Q: What surface of the target does the binder cover?

A: The target is a thioredoxin from Bacillota, and the binder, a nanobody, covers the exposed tryptophan beside its redox-active cysteines, along with neighbouring loops and the edge of a strand. Structures and effects on binding are all computed predictions, with no experimental measurements behind them.

Q: The target sequence is: MSNVLYPNKQEFDELIKNDKVLVDFFATWCGPCKMIGPNIEKLAEENADATVIKIDVDKHPEIAAEYGVQTIPTLIAFKKGQIVNQKIGFIPYPEILAMITS

The starting nanobody is: QVQLVESGGGLVQAGGSLRLSCAASGSTDNLDHMGWYRQAPGKQRDFLAVIDIGGSTKYADSVKGRFTISRDNAKNTAYLQMNSLKVEDTAVYYCAAFLLGGGYRRYWGQGTQVTVSS

Structure prediction before any mutation:
């Protein structure tokens, strides 16, 4: 059972208000996005206090545009609705964890 | 920087066909994927199709079977063959290029208008 969330726009706007949020902007055809997938699943499985979200930029272009996402994958960390970290491209697991624990 | 120039748009009757072209120029060394999107008035930009440098493709369900994406790697050009056109296909069609670095950086063309009349 995956703990990763796939919200619509309204759900996304509420979820980013949580204390530890990691958002993975991806596309289904994107190889590097698929490579980071296991790390995103691991983050959600091992960190019960984290909200882990994936946003398909082809299904939710409005969310991607709002946050200026021009490169995929892009990871954005939120804390209480505020962006606290952003990384682009393939990210190894320890670096992803650091985005939400720093 | 990469520049994308779409061409081939215009007016076509329902049931007809149209072929769009998108030529990429500039810093194209890492150009890996090219894609087509469209935006109808008052709507968000919709994904249609993407093709990688090896020729592998993916299509949106709404156009699968009617639209075919292809590319000429020597010319850095992608094509969209649109068959069995419907009035609801009326939109501005945008080319996208995806350059591989630490991820895929997306560049947009200016768009070409396609109008399908009944």

With residues numbered sequentially along each chain, not by an antibody scheme, how do the two meet?

A: The binder's His33, Phe47, Val50, Lys58, Phe98 and Tyr104 surround target Trp29. Its CDR3 loop pairs backbone to backbone with target Gln70 and Ile72. Binder Lys58 and Tyr37 hydrogen-bond to target Thr28 and Asp58, respectively. Each candidate carries mutations in the binder and is compared with the parent, the best design so far.

Q: What does Val50→Met do? This CDR2 valine rests against target Trp29.

A: Predicted affinity decreases. Methionine still touches Trp29, so no lost contact explains it. A long, flexible chain may suit this spot less well than compact valine.

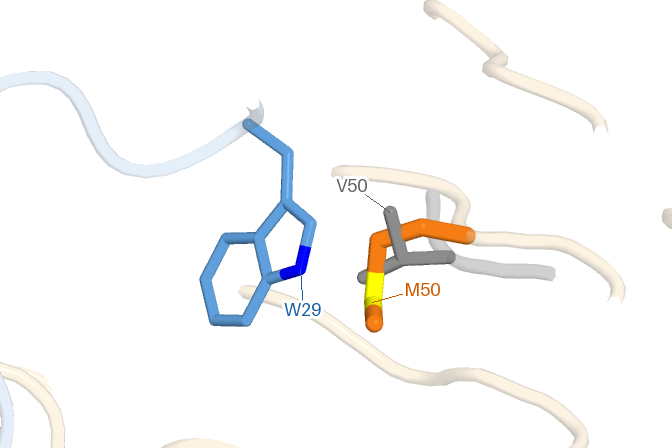
Val50→Met beside target Trp29, with the old side chain gray, the new one orange and target residues blue. These views use one predicted model apiece and draw its polar contacts as dashes; some don't hold up in repeat predictions, and the text doesn't count them.

Q: Arg105 in CDR3 lies against target Gln70 and hydrogen-bonds to it. What about Arg105→Glu?

A: Computed binding is about the same. Glutamate keeps both interactions, and binder Arg106 gains a further backbone hydrogen bond with Gln70. Glutamine can donate or accept hydrogen bonds, which may be why a reversed charge is tolerated.

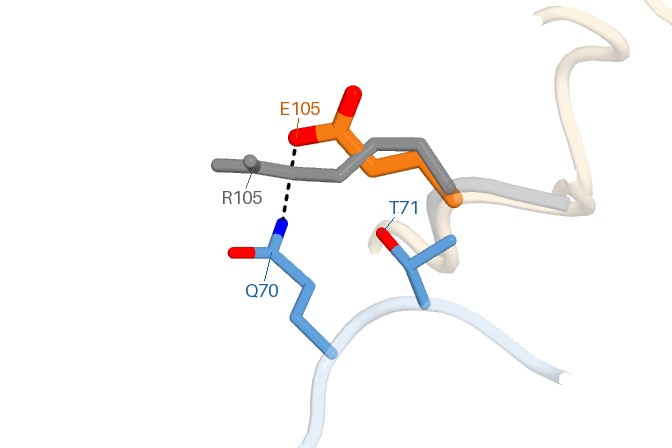
Arg105→Glu with target Gln70 and Thr71.

Q: Tyr104, also in CDR3, contacts target Trp29, Cys30 and Pro32, while its backbone bonds to that of Ile72. How does Tyr104→Glu fare?

A: Predicted affinity decreases sharply, and the binder can no longer be placed reliably. The patch is largely nonpolar, so burying a carboxylate there is probably costly.

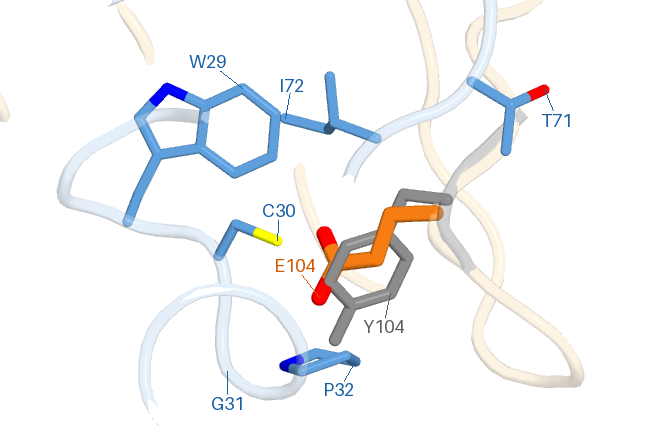
Tyr104→Glu among target Trp29, Cys30, Pro32 and Ile72.

Q: And Tyr104→Ser, a small uncharged residue against that same patch?

A: This is also expected to hurt badly, with no dependable model of the complex. Charge is apparently not the whole problem: serine offers little nonpolar surface to cover Trp29 and Pro32.

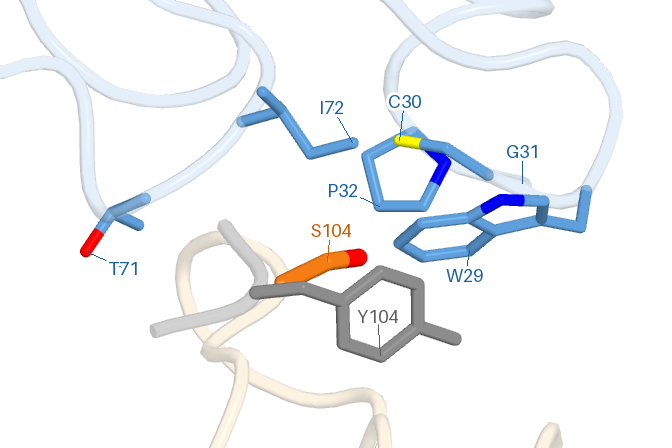
Tyr104→Ser near target Trp29, Cys30, Pro32 and Ile72.

Q: Phe98 in CDR3 sets its ring against target Trp29. What follows from Phe98→Asp?

A: Computed binding goes far down, and the binder's position becomes uncertain. Aspartate takes away an aromatic partner for the tryptophan, a likely cause, and puts a charge in its place.

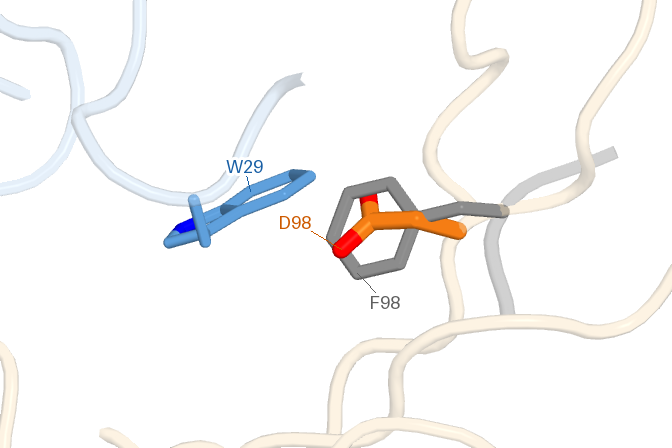
Phe98→Asp next to target Trp29.

Q: Suppose Val50→Arg, at the contact with target Trp29, comes together with Arg105→Gln, at the contact with target Gln70?

A: The pair brings a large decrease in predicted affinity and no trustworthy arrangement. Neither mutation is isolated. Arg50 is the likelier culprit, since position 105 tolerates glutamate, whereas even methionine is unfavorable at 50.

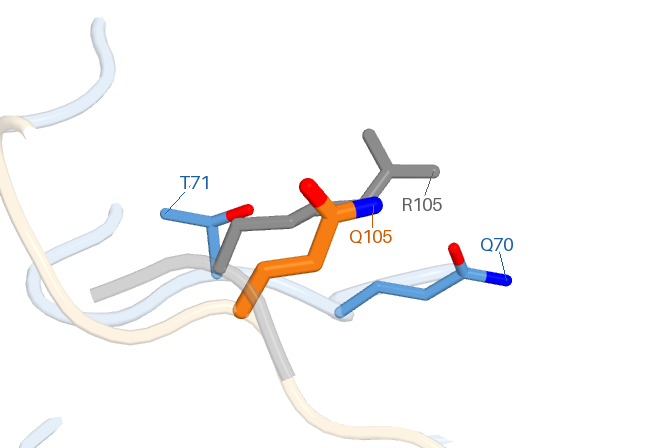
Arg105→Gln with target Gln70 and Thr71.

Q: Gly103 in CDR3 only grazes target Thr71, Ile72, Pro73 and Gly89. What happens with Gly103→Asp?

A: It is expected to hurt greatly, and the complex loses its defined geometry. Light contact need not mean spare room. Glycine may let the loop lie close to the target, or adopt backbone angles that other residues resist.

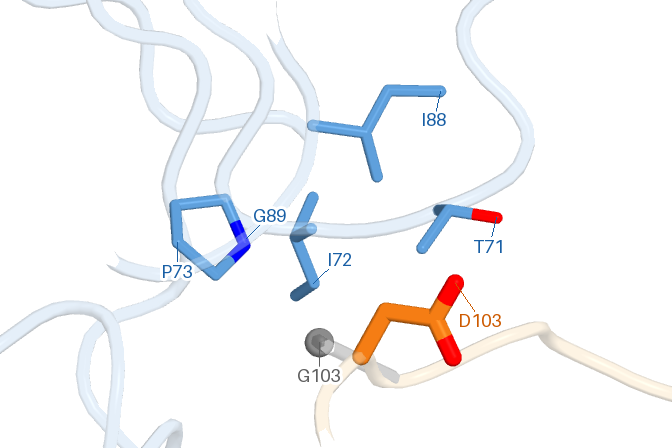
Gly103→Asp near target Thr71, Ile72, Pro73 and Gly89.

Q: Arg106 in CDR3 meets target Gln70 through a hydrogen bond between backbones. How does Arg106→Asp compare?

A: Computed binding goes down steeply, leaving no credible placement. A backbone bond alone does not explain that. One possibility is that the new negative charge is unwelcome near target Asp58.

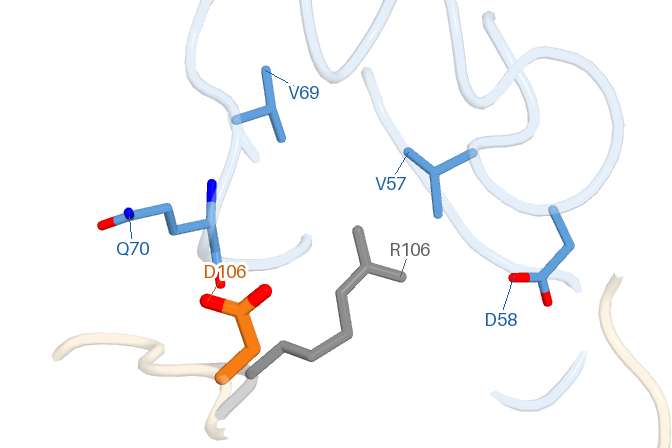
Arg106→Asp laid onto the parent's pose, with target Val57, Asp58, Val69 and Gln70.

Q: What about Val50→Ile with Tyr104→Asn? Both old residues touch target Trp29, and the tyrosine also covers Cys30 and Pro32.

A: Predicted affinity decreases greatly, and the docking is unresolved. Asparagine fits the pattern of polar replacements faring poorly at 104, but the isoleucine's share cannot be separated out.

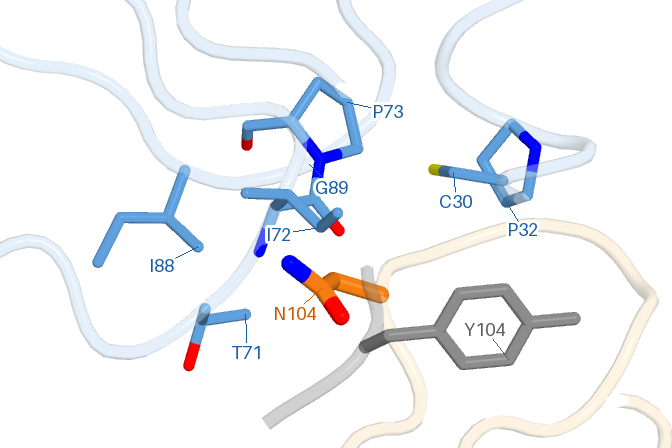
Tyr104→Asn near target Cys30, Pro32, Thr71 and Ile72.

Q: Phe98→Leu keeps a hydrophobic side chain where the ring meets target Trp29. What is the result?

A: A large loss is predicted, again without a reliable complex. Since both leucine and aspartate fare badly, the position seems to need the size or flat shape of the ring, beyond simple hydrophobicity.

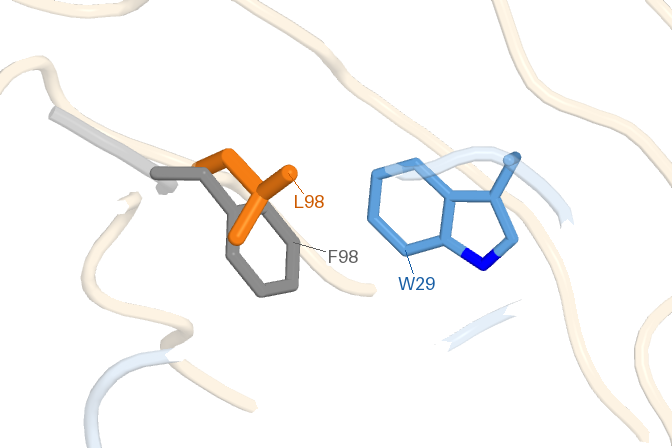
Phe98→Leu beside target Trp29.

Q: What does Arg106→Phe do at the residue whose backbone pairs with target Gln70?

A: Computed binding goes down. The backbone bond survives, and the new residue adds packing against target Val69, Gln70 and Thr71, so the contacts do not account for the loss. Arginine's positive charge may be useful near target Asp58, which would also fit aspartate doing worse still.

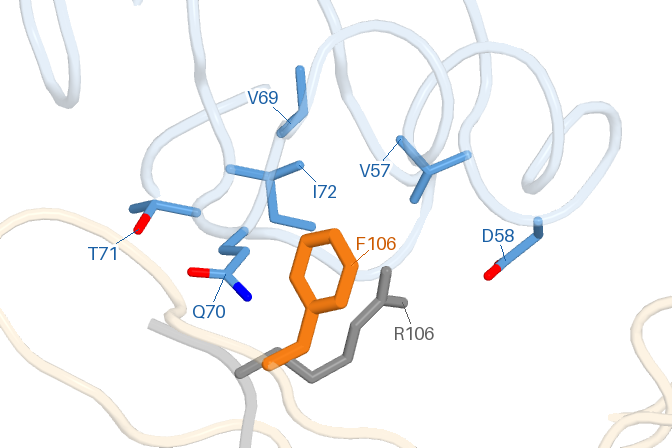
Arg106→Phe with target Asp58, Val69, Gln70 and Thr71.

Q: His33 in CDR1 leans on target Trp29. How does His33→Val turn out?

A: The mutation is expected to hurt severely, and no convincing bound arrangement emerges. Short, branched valine probably cannot reproduce the fit of histidine's small, flat ring.

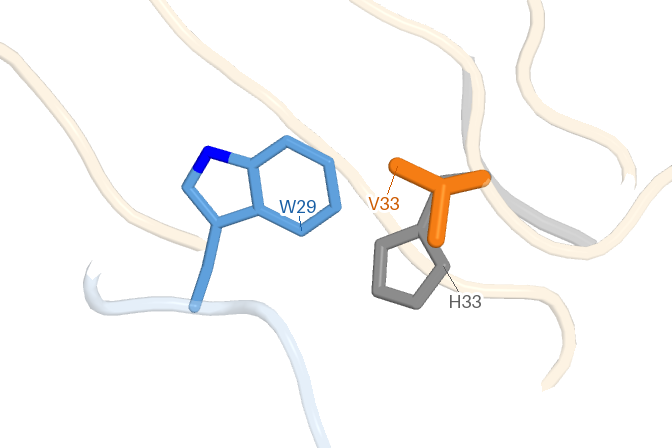
His33→Val laid onto the parent's pose, beside target Trp29.

Q: Gly102 in CDR3 brushes target Gly89 and Phe90, and Arg105 packs and hydrogen-bonds with target Gln70. What about Gly102→Asn plus Arg105→Leu?

A: Predicted affinity increases, and this candidate becomes the parent. Asn102 hydrogen-bonds to the backbone of target Ile88, while Leu105 stays against Gln70 without the hydrogen bond. An amide is well suited to the exposed backbone of a strand, so it plausibly adds an anchor, though neither mutation can be credited alone.

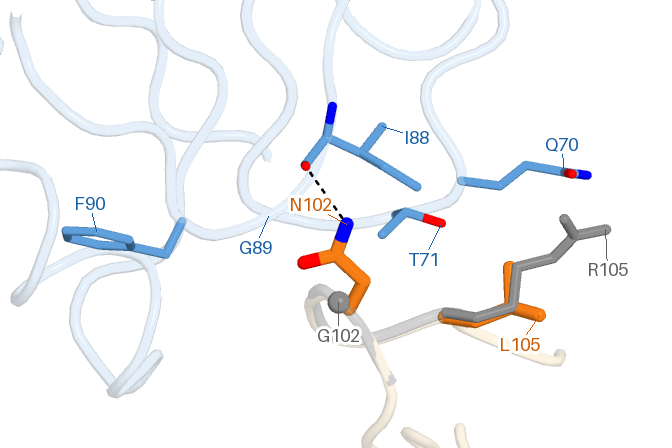
Gly102→Asn and Arg105→Leu with target Gln70, Thr71, Ile88, Gly89 and Phe90.

Q: In this parent, Leu105 rests on target Gln70. What does Leu105→Ile change?

A: Computed binding is essentially unchanged, so leucine stays. Isoleucine makes the same contact, and binder Arg106 picks up an additional backbone hydrogen bond with Gln70. The position appears fairly indifferent to side-chain shape.

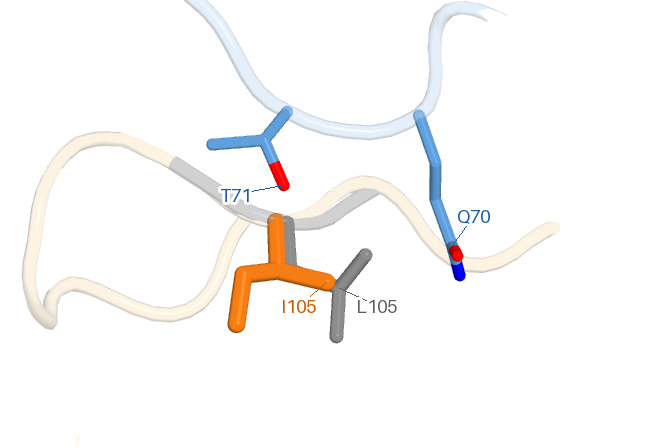
Leu105→Ile with target Gln70 and Thr71.

Q: His33→Tyr offers target Trp29 a different ring in place of the histidine it touches. How does that go?

A: Predicted affinity decreases by a wide margin, and the binding mode is left in doubt. Tyrosine may be too large. Taken with valine, it suggests that histidine's particular size and polarity matter.

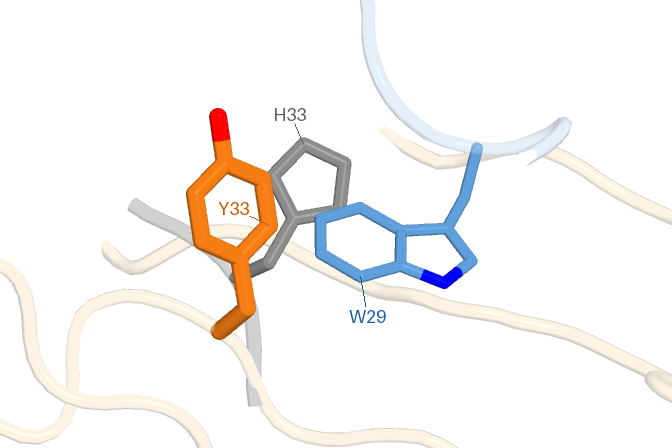
His33→Tyr next to target Trp29.

Q: What about Tyr104→Leu, at the residue that covers target Trp29, Cys30 and Pro32 and pairs with the backbone of Ile72?

A: Computed binding goes up, making this the new parent. Leucine keeps all those contacts, including the backbone bond, so the gain has no obvious source among them. It may fit the nonpolar patch more snugly. Alongside glutamate, serine and asparagine, it suggests that the site needs hydrophobic bulk but can do without a ring.

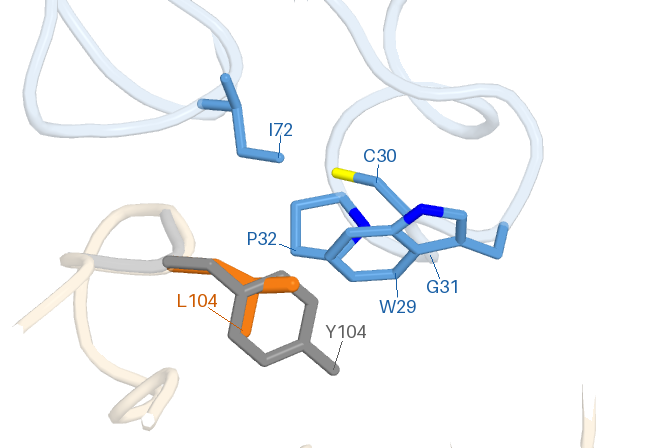
Tyr104→Leu among target Trp29, Cys30, Pro32 and Ile72.

Q: Leu104 now holds that patch and the bond to target Ile72, with Leu105 against target Gln70. What comes of Leu104→Pro with Leu105→Ile?

A: Together they are expected to hurt heavily, and the binder finds no well-defined position. Isoleucine at 105 makes little difference in the previous parent, which points to proline. It has no backbone NH to donate and constrains the loop, so it could disrupt the pairing with Ile72.

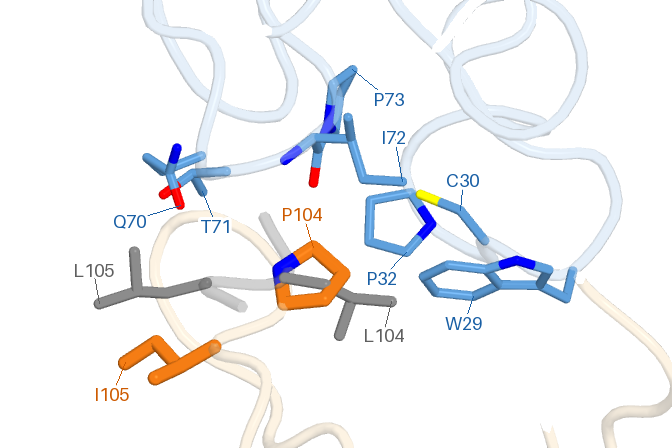
Leu104→Pro and Leu105→Ile with target Trp29, Cys30, Pro32, Gln70 and Ile72.

Q: In the current parent, Asn102 hydrogen-bonds to the backbone of target Ile88 and Phe90, and Gly103 skims target Pro32, Thr71, Ile72, Pro73 and Gly89. What do Asn102→Ser and Gly103→Ile do?

A: Computed binding goes down drastically, with no reliable structure for the complex. Serine may be too short to reach the strand, and isoleucine may crowd the place where aspartate is also poorly tolerated. Either or both could be responsible.

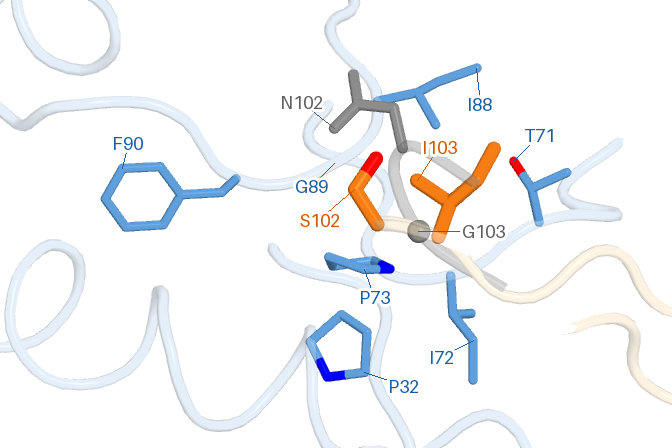
Asn102→Ser and Gly103→Ile near target Pro32, Thr71, Ile72, Pro73, Ile88, Gly89 and Phe90.

Q: Which design is best overall?

A: The one carrying Gly102→Asn, Tyr104→Leu and Arg105→Leu. Its predicted binding is far better than that of the starting nanobody, and its interface is modelled with confidence.

Its sequence is: QVQLVESGGGLVQAGGSLRLSCAASGSTDNLDHMGWYRQAPGKQRDFLAVIDIGGSTKYADSVKGRFTISRDNAKNTAYLQMNSLKVEDTAVYYCAAFLLGNGLLRYWGQGTQVTVSS

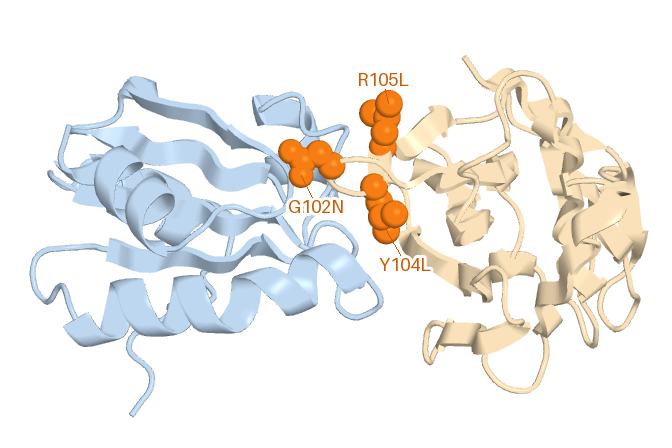
The final complex, with the target pale blue, the binder pale orange and the side chains that differ from the start as orange spheres.

Q: What does this target want from a binder?

A: The predictions favor a close-fitting enclosure for target Trp29: histidine at binder position 33, compact valine at 50 and phenylalanine at 98. Position 104 needs a substantial nonpolar side chain over target Trp29, Cys30 and Pro32, with leucine preferred to tyrosine.

They also favor a CDR3 that follows the target's backbone, with 104 paired to Ile72 and 106 to Gln70. Glycine is the choice at 103 and arginine at 106. Asparagine at 102 reaches the backbone of target Ile88 and Phe90, although its benefit is seen only together with Leu105. Position 105 is the most permissive. The hydrogen bonds from binder Tyr37 to target Asp58 and from binder Lys58 to target Thr28 persist, but no candidate tests them.

The changes to avoid, according to the predictions, are small polar or acidic residues or proline at 104, loss of the ring at 98, valine or tyrosine at 33, longer chains at 50, added bulk at 103, and an acidic or aromatic replacement at 106.